# Residue-level determinants of predicted binding to a DUF4258 domain

## The starting design and how it sits

The target is a DUF4258 domain-containing protein from Phycisphaerae, and the sequence shown may be one domain of it. The binder is a minibinder of 85 residues.

Target sequence: MRGMDAKARRALRTIRGCVRSERYIVLPHFTQQMDRRGLFWPDVLAVLDDPAEVKAQGFDRFSRRKWILTGTAADGLGVEIVCVLDVDERGEVTVFITIY

Starting binder sequence: MLSARELFQRSYELYRAGDFGELYSFYLTEFRRQGGRSGDPLREKIFNVMLYILDRVLNPDAPDLPPFDPAEIDAMFRRLREELA

Computed backbone of the complex, before any changes:
């Protein structure tokens, strides 16, 4: 992951930590898009483990930073994961919004 | 942790008020407090209605996800109220 800036590296670490600790929410649309693409949760994990790109993509309507993680599914097709990072009283949480 | 009745009352109140930012914060707080999925089917149904609303609020540009229909949401809450009675 050459060229990833410090903010993207911190975001990726946070997202990975959230997934490991089950501190995440998957929106129904995310699951629907996975089903349409024939994707399973291990494909999401593969992208998190070795993304080709991690970048900030503006903000959602509640002013939370959106992140896009780009990578490859097990079948070799490109995948983009859209999520936001948030903080509740117990720490950081990741909300998986959609997947292309 | 809020009871199913309290969870229903607050989520419905926020939905009726159109306070979707507060609804999101409420969902996040209460779902995290219970540690994830609950074994209580009624609590799960209430969380799922909040997610149904928030899914559409957070995916406004999704081409195959139409905006929520207030009549459908009202029906979901009405069914939940009947289960709480």
């Amino acid at each position: 992951m050459r060229g990833m800036d410090a903010k993207a590296r911190r975001a990726l670490r946070t997202i990975r930590g959230c997934v490991r600790s089950e501190r995440y929410i998957v929106l129904p649309h995310f699951t629907q898009q996975m089903d349409r693409r024939g994707l399973f949760w291990p494909d999401v994990l593969a992208v998190l483990d070795d993304p080709a790109e991690v970048k900030a993509q503006g903000f959602d309507r509640f002013s939370r930073r959106k992140w896009i993680l780009t990578g490859t599914a097990a079948d070799g097709l490109g995948v983009e994961i859209v999520c936001v990072l948030d903080v509740d009283e117990r720490g950081e949480v990741t909300v998986f919004i959609t997947i292309y | 942790m809020l009871s199913a009745r309290e969870l229903f009352q607050r989520s419905y109140e926020l939905y009726r008020a159109g306070d979707f930012g507060e609804l999101y914060s409420f969902y996040l707080t209460e779902f995290r407090r219970q540690g994830g999925r609950s074994g209580d089917p009624l609590r799960e149904k209430i969380f799922n209605v909040m997610l149904y609303i928030l899914d559409r609020v957070l995916n406004p540009d999704a081409p195959d996800l139409p905006p929520f229909d207030p009549a459908e949401i009202d029906a979901m809450f009405r069914r939940l109220r009947e289960e709480l009675a």

Structures and outcomes alike are computed, not measured, so real binding effects may differ from these predictions. Each variant is compared with the template, the best design so far, and replaces it only by ranking higher.

The starting binder is modelled with helix 2, helix 3 and the loop after helix 3 against the target. On helix 2, binder Tyr27 rests on target Ile25, Leu28 covers Asp86 and Val93, and Arg32 forms a salt bridge with Asp88. On helix 3, binder Leu58 sits against target Leu27 and Phe62, while Asp55 hydrogen-bonds to the backbone of His29. In the loop, binder Asn59 hydrogen-bonds to the backbone of Ile97, and Asp64 pairs with Arg36.

## The Phe62 edge, helix 3 and the His29 loop

The first variant carries F20Y, on binder helix 2. Under this variant, interaction with the target is predicted to be unaffected. Phe20 lies against target Phe62, and Tyr20 does the same. The likely reason is that both side chains offer an aromatic ring. The template stays as it was.

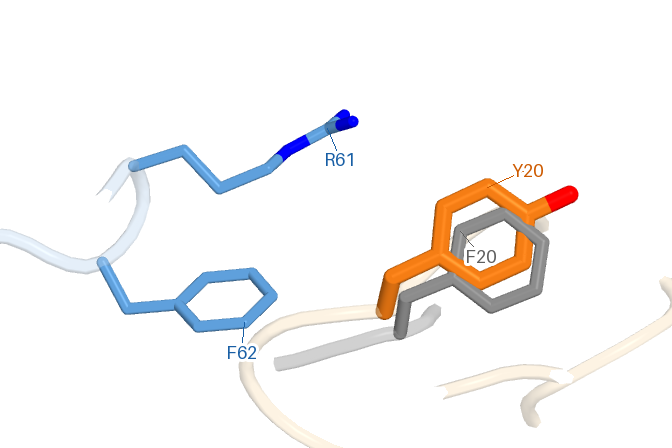
Close-up of F20Y, with the old side chain in gray, the new one in orange, and target Arg61 and Phe62 in blue. Only one of the repeated predictions is pictured each time, with dashes for its possible hydrogen bonds; the text counts only contacts that most of the models share.

The next variant combines D40S, in a binder loop, with L51A, on helix 3. The predicted outcome is no real change in binding to the target. Residue 40 has no steady target contact before or after. Leu51 touches target Pro28, and the smaller Ala51 still does, which may be why the pair is tolerated. The template is kept.

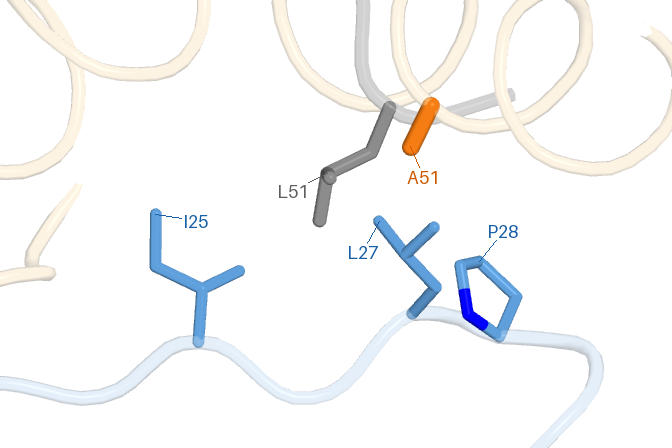
Close-up of L51A beside target Ile25, Leu27 and Pro28.

L65I changes a binder loop residue that lies against target His29. Benchmarked against the template, this variant ranks lower for predicted binding, and it is not carried forward. Ile65 keeps the His29 contact. Elsewhere, binder Ser25 gains a hydrogen bond to target Arg64, while Tyr24 loses one to Asp86. These contacts do not clearly explain the drop.

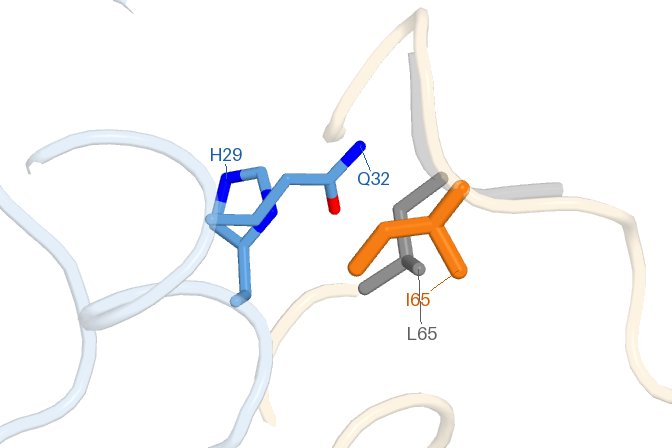
Close-up of L65I beside target His29 and Gln32.

L65Q tests a polar side chain at the same position. In this variant, the bond with the target is predicted to be as strong as in the template, which remains in place. Gln65 also stays against His29, and the Tyr24 hydrogen bond to Asp86 is again lost. That shared loss therefore seems an unlikely explanation for the weaker L65I result.

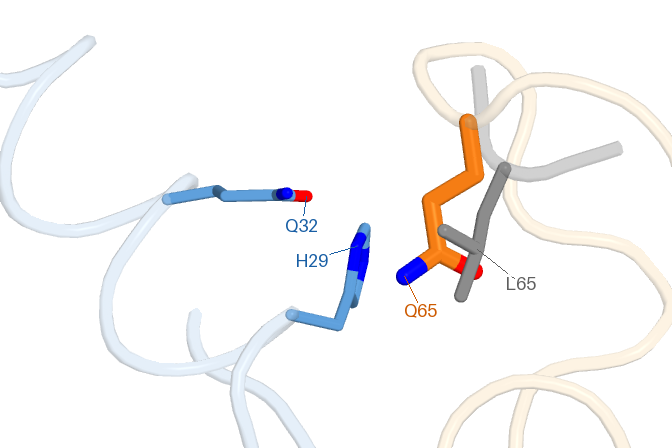
Close-up of L65Q beside target His29 and Gln32.

## Polar anchors on helix 2, helix 3 and the loop

R32Y, on binder helix 2, is paired with N59Y, in the loop after helix 3. Under this variant, interaction with the target is predicted to be strongly disfavoured. Arg32 pairs with target Asp88, and Asn59 hydrogen-bonds to the backbone of Ile97. The variant's modelled placement is too uncertain for its new contacts to be read. Loss of the positive charge opposite Asp88 may contribute, but the pair does not separate the two effects. The template is unchanged.

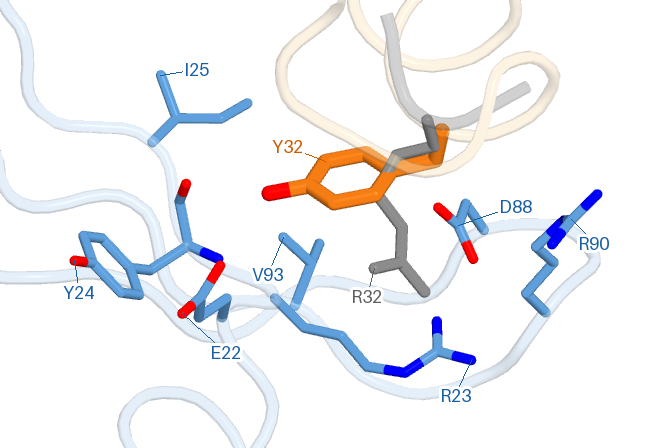
Close-up of R32Y beside target Glu22, Arg23, Tyr24, Ile25, Asp88, Arg90 and Val93.

R33V replaces a neighbouring arginine on helix 2. The predicted outcome is no real change in binding to the target, and the template stands. Arg33 forms a salt bridge with target Glu89. Val33 cannot, though its backbone hydrogen-bonds to Arg90. Binder Tyr24 also loses its hydrogen bond to Asp86, and Leu28 its contact with Val93. The Glu89 salt bridge therefore appears dispensable in this setting.

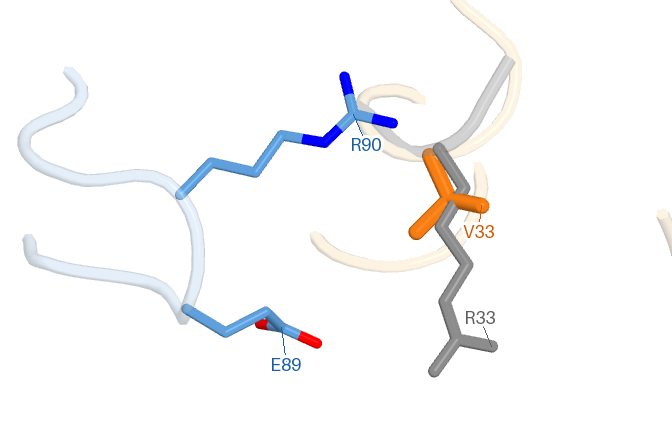
Close-up of R33V beside target Glu89 and Arg90.

D55E and L58V together alter binder helix 3. Benchmarked against the template, this variant ranks far lower for predicted binding and is set aside. Asp55 touches target Pro28 and His29 and hydrogen-bonds to the His29 backbone; Leu58 rests on Leu27 and Phe62. No reliable placement is available for the replacements. Both substitutions change side-chain size at contacting positions, which may matter, but their effects cannot be separated.

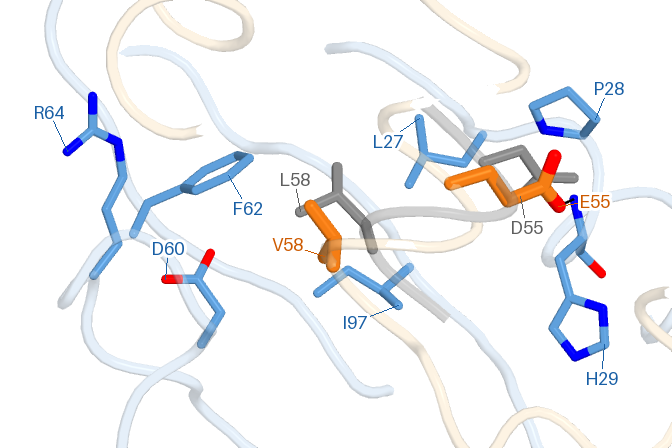
Close-up of L58V and D55E beside target Leu27, Pro28, His29, Asp60, Phe62, Arg64 and Ile97.

L28Q, on helix 2, is combined with D64S, in the binder loop. In this variant, the bond with the target is predicted to be much weaker than in the template, which is retained. Leu28 covers target Asp86 and Val93, while Asp64 pairs with Arg36. The new contacts are again too uncertain to interpret. Serine removes the negative charge facing Arg36, a plausible contributor, though glutamine's share remains unknown.

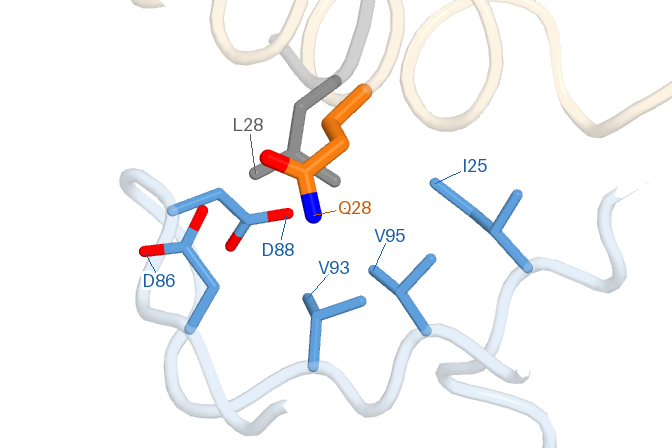
Close-up of L28Q beside target Ile25, Asp86, Asp88, Val93 and Val95.

## The strand-facing side of helix 2

Y27F and L28I are neighbouring substitutions on binder helix 2. Under this variant, interaction with the target is predicted to be favoured, and both substitutions enter the template. Phe27 keeps the contact of Tyr27 with target Ile25, without the hydroxyl. Ile28 only grazes the strand residues around Asp86 and Val93, and binder Ser25 gains a hydrogen bond to Arg64. Phenylalanine's less polar ring may suit Ile25, but neither substitution is isolated.

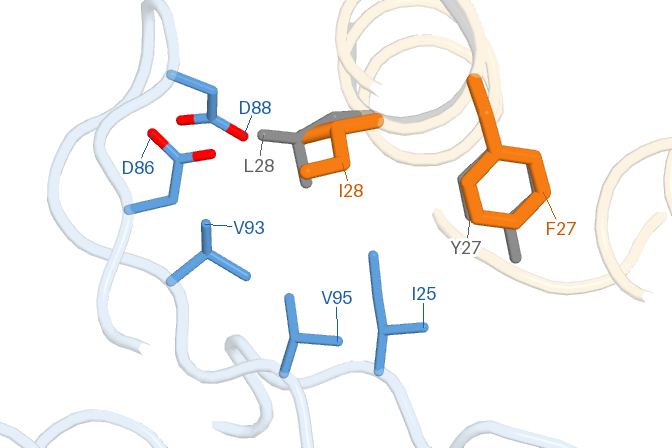
Close-up of L28I and Y27F beside target Ile25, Asp86, Asp88, Val93 and Val95.

S25D lies near the start of the same helix. The predicted outcome is a gain in binding to the target, so Asp25 joins the template. Ser25 hydrogen-bonds to target Arg64, whereas Asp25 forms a salt bridge with it. Opposite charges offer a plausible reason for the gain. Nearby, binder Ile28 now rests on Asp86, Phe31 on Tyr24, and Arg32 on Arg90 rather than Arg23.

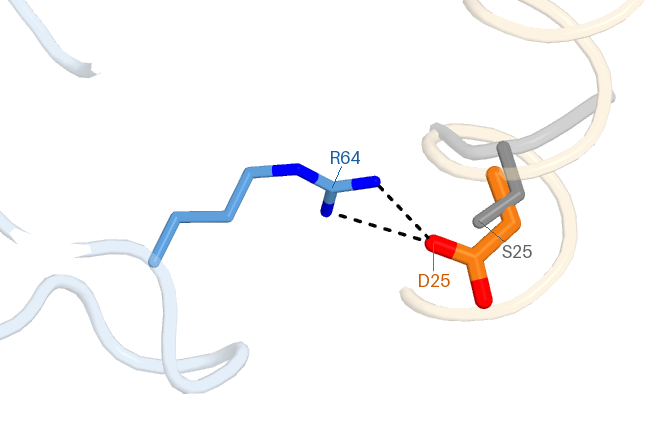
Close-up of S25D beside target Arg64.

G21P introduces proline into binder helix 2. Benchmarked against the template, this variant ranks lower for predicted binding and is not adopted. Gly21 only grazes target Phe62, while Pro21 rests on it. Leu51 also gains contact with Ile25, and Leu58 exchanges Ile97 for Asp60. The added contacts do not explain the decline; proline's restricted backbone may disturb the helix.

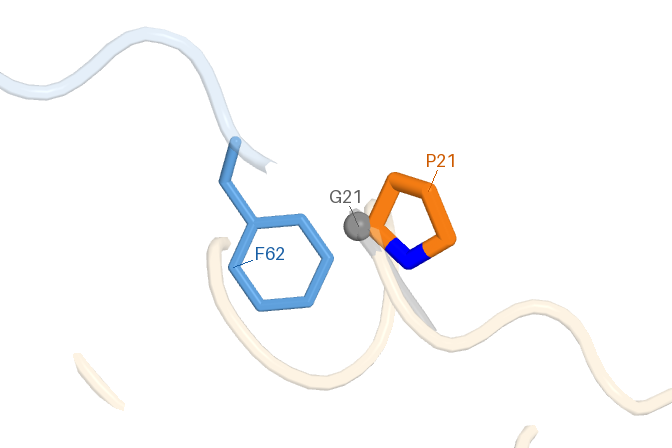
Close-up of G21P beside target Phe62.

D25N and F31Y are made together on helix 2. In this variant, the bond with the target is predicted to be weaker than in the template, which is kept. Asn25 hydrogen-bonds to target Arg64 but cannot supply the charge of Asp25. Tyr31 retains contact with Ile25 but loses those of Phe31 with Arg23, Tyr24 and Val93. The missing charge may contribute, although the pair leaves the cause shared.

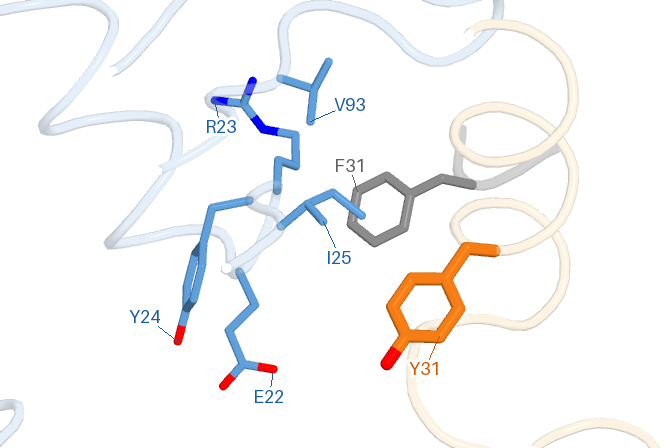
Close-up of F31Y beside target Glu22, Arg23, Tyr24, Ile25 and Val93.

F31S changes that aromatic position alone. Under this variant, interaction with the target is predicted to be disfavoured, and Phe31 stays in the template. Phe31 spreads over target Arg23, Tyr24, Ile25 and Val93; Ser31 scarcely reaches Ile25. The small polar side chain probably gives up useful aromatic and hydrophobic contact. A new hydrogen bond from binder Tyr24 to Asp86 does not offset the decline.

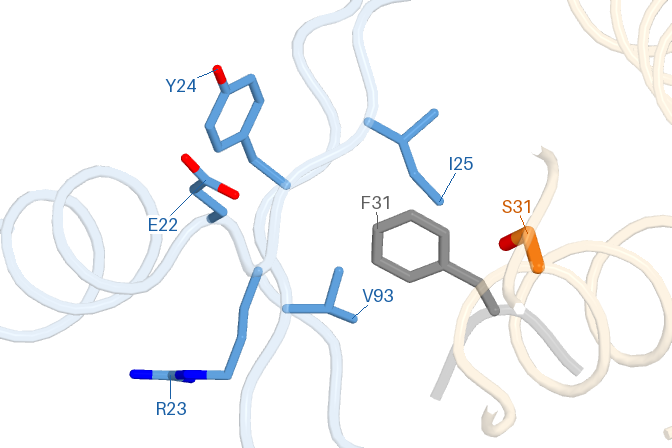
Close-up of F31S beside target Glu22, Arg23, Tyr24, Ile25 and Val93.

I28L, on helix 2, is paired with L80V, on helix 4. The predicted outcome is a gain in binding to the target, and both substitutions enter the template. Leu28 covers target Asp86 as Ile28 does, and residue 80 has no steady target contact either way. Binder Leu58 gains contact with Asp60. These small changes do not settle which substitution matters.

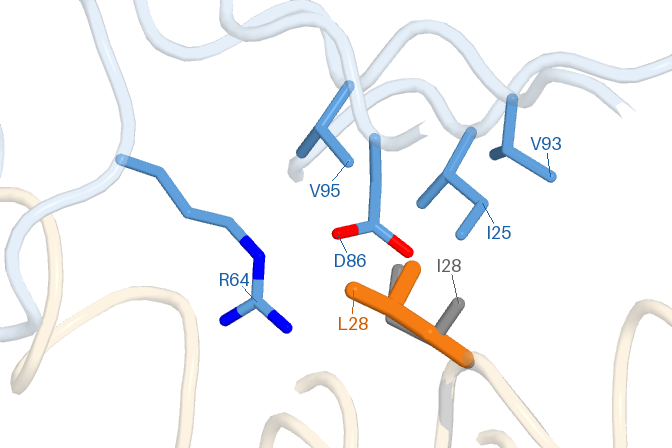
Close-up of I28L beside target Ile25, Arg64, Asp86, Val93 and Val95.

## The acidic strand pair, the Ile97 backbone and Ile25

R32Y now appears alone, in the updated template. Benchmarked against that template, this variant ranks far lower for predicted binding and is not carried forward. Arg32 forms salt bridges with target Asp86 and Asp88. Tyr32 instead touches Arg23, Ile25 and Val93 and hydrogen-bonds to the backbone of Tyr24. Its ring gains contacts, but it lacks the positive charge that probably suits the aspartates.

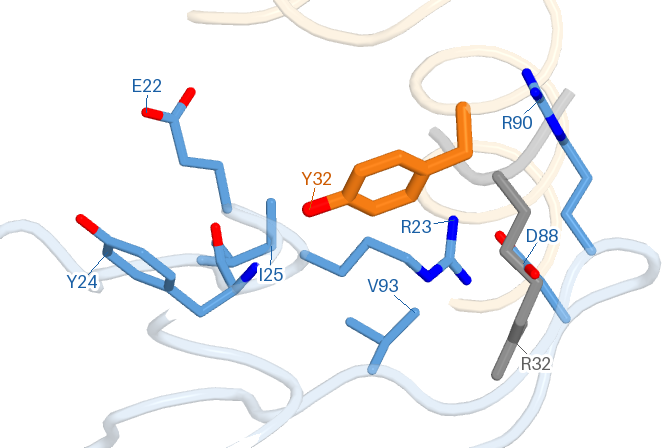
Close-up of R32Y beside target Glu22, Arg23, Tyr24, Ile25, Asp88, Arg90 and Val93.

F20T and R32A are combined on helix 2. In this variant, the bond with the target is predicted to be weaker than in the template, which remains unchanged. Thr20 rests on target Phe62, which Phe20 only grazes here. Ala32 still touches Asp88 and Arg90 but loses both salt bridges. The lost charge may again contribute, even though binder Arg33 gains a salt bridge with Glu89; the pair does not isolate it.

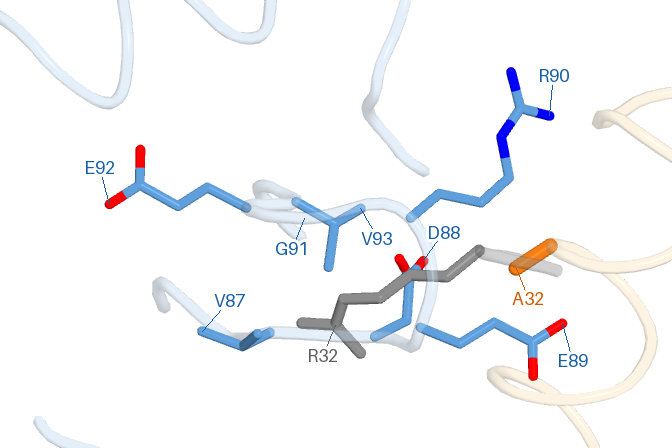
Close-up of R32A beside target Val87, Asp88, Glu89, Arg90, Gly91, Glu92 and Val93.

N59V changes the binder loop residue beside target His29. Under this variant, interaction with the target is predicted to be strongly disfavoured, and Asn59 is retained. Val59 keeps the His29 contact but loses the side-chain hydrogen bond to the Ile97 backbone. A nonpolar side chain cannot replace that bond, a likely reason for the decline. Binder Leu58 also loses contact with Asp60 and Ile97.

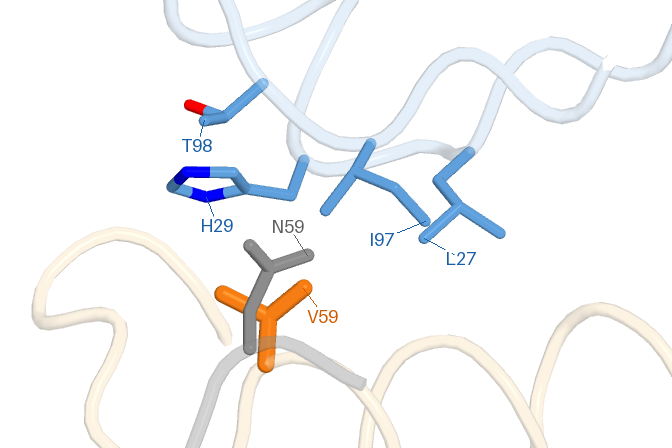
Close-up of N59V beside target Leu27, His29, Ile97 and Thr98.

D25S and F27Y together alter helix 2. The predicted outcome is a large loss of binding to the target, and neither substitution is adopted. Ser25 has no steady target contact, whereas Asp25 pairs with Arg64. Tyr27 still rests on Ile25. Loss of the negative charge is a plausible contributor, but the pair does not exclude an effect from the added hydroxyl.

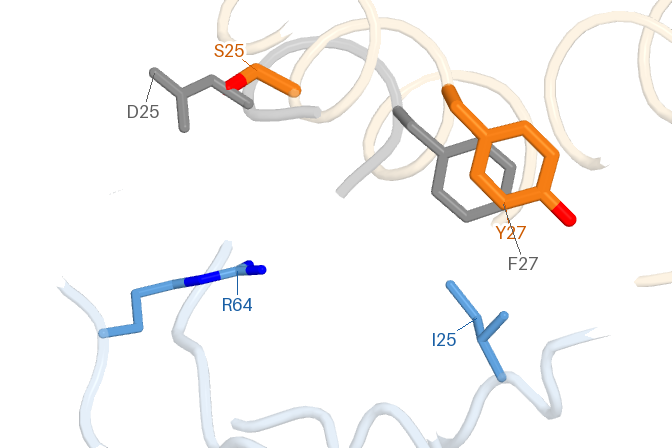
Close-up of F27Y and D25S beside target Ile25 and Arg64.

F27W, on helix 2, is paired with L65T, in the binder loop. Benchmarked against the template, this variant ranks far lower for predicted binding, and the template is kept. Phe27 rests on target Ile25, and Leu65 on His29. The replacements have no dependable modelled placement. Tryptophan's greater bulk may fit poorly near Ile25, but threonine could equally contribute.

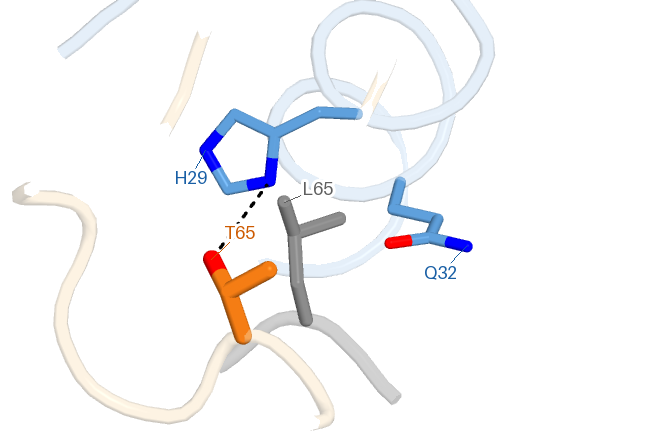
Close-up of L65T beside target His29 and Gln32.

## The overall best design

The overall best is the template established by the I28L and L80V variant. It differs from the starting binder by S25D, Y27F and L80V, since residue 28 has returned to leucine. It is predicted to bind far better than the start.

Final binder sequence: MLSARELFQRSYELYRAGDFGELYDFFLTEFRRQGGRSGDPLREKIFNVMLYILDRVLNPDAPDLPPFDPAEIDAMFRRVREELA

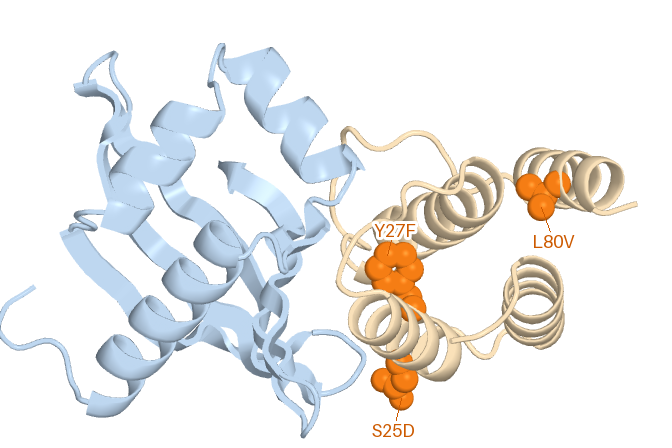
The whole final complex, with the target in pale blue, the binder in pale orange, and side chains that differ from the start as orange spheres.

## What this target wants from a binder

The predictions favor a helix 2 that matches the target's charges and covers its strands. Binder position 32 wants a long, positively charged side chain for target Asp86 and Asp88: tyrosine alone is strongly disfavoured, and alanine falls short in a pair. Position 25 favors aspartate opposite Arg64. Serine-to-aspartate is a gain on its own, while asparagine and serine accompany losses only in pairs.

Position 31 favors phenylalanine across Arg23, Tyr24, Ile25 and Val93. Serine alone is weaker, and the evidence against tyrosine is shared with D25N. Phenylalanine also looks suitable at position 27 against Ile25, though no variant tests it alone. Position 28 accepts leucine or isoleucine in improving pairs, while glutamine appears in a strongly disfavoured one.

In the loop, Asn59 should keep its polar link to the Ile97 backbone, since valine alone is strongly disfavoured. Position 65 tolerates leucine or glutamine better than isoleucine. Keeping Asp55, Leu58 and Asp64 is a cautious choice, because their replacements are tested only in losing pairs.

Positions 20 and 33 have more freedom: tyrosine at 20 and valine at 33 are each neutral in the starting design. Alanine at 51 is also tolerated, alongside D40S. The predictions advise against proline at position 21, loss of charge opposite the target's Asp86, Asp88 and Arg64, and a nonpolar replacement for Asn59.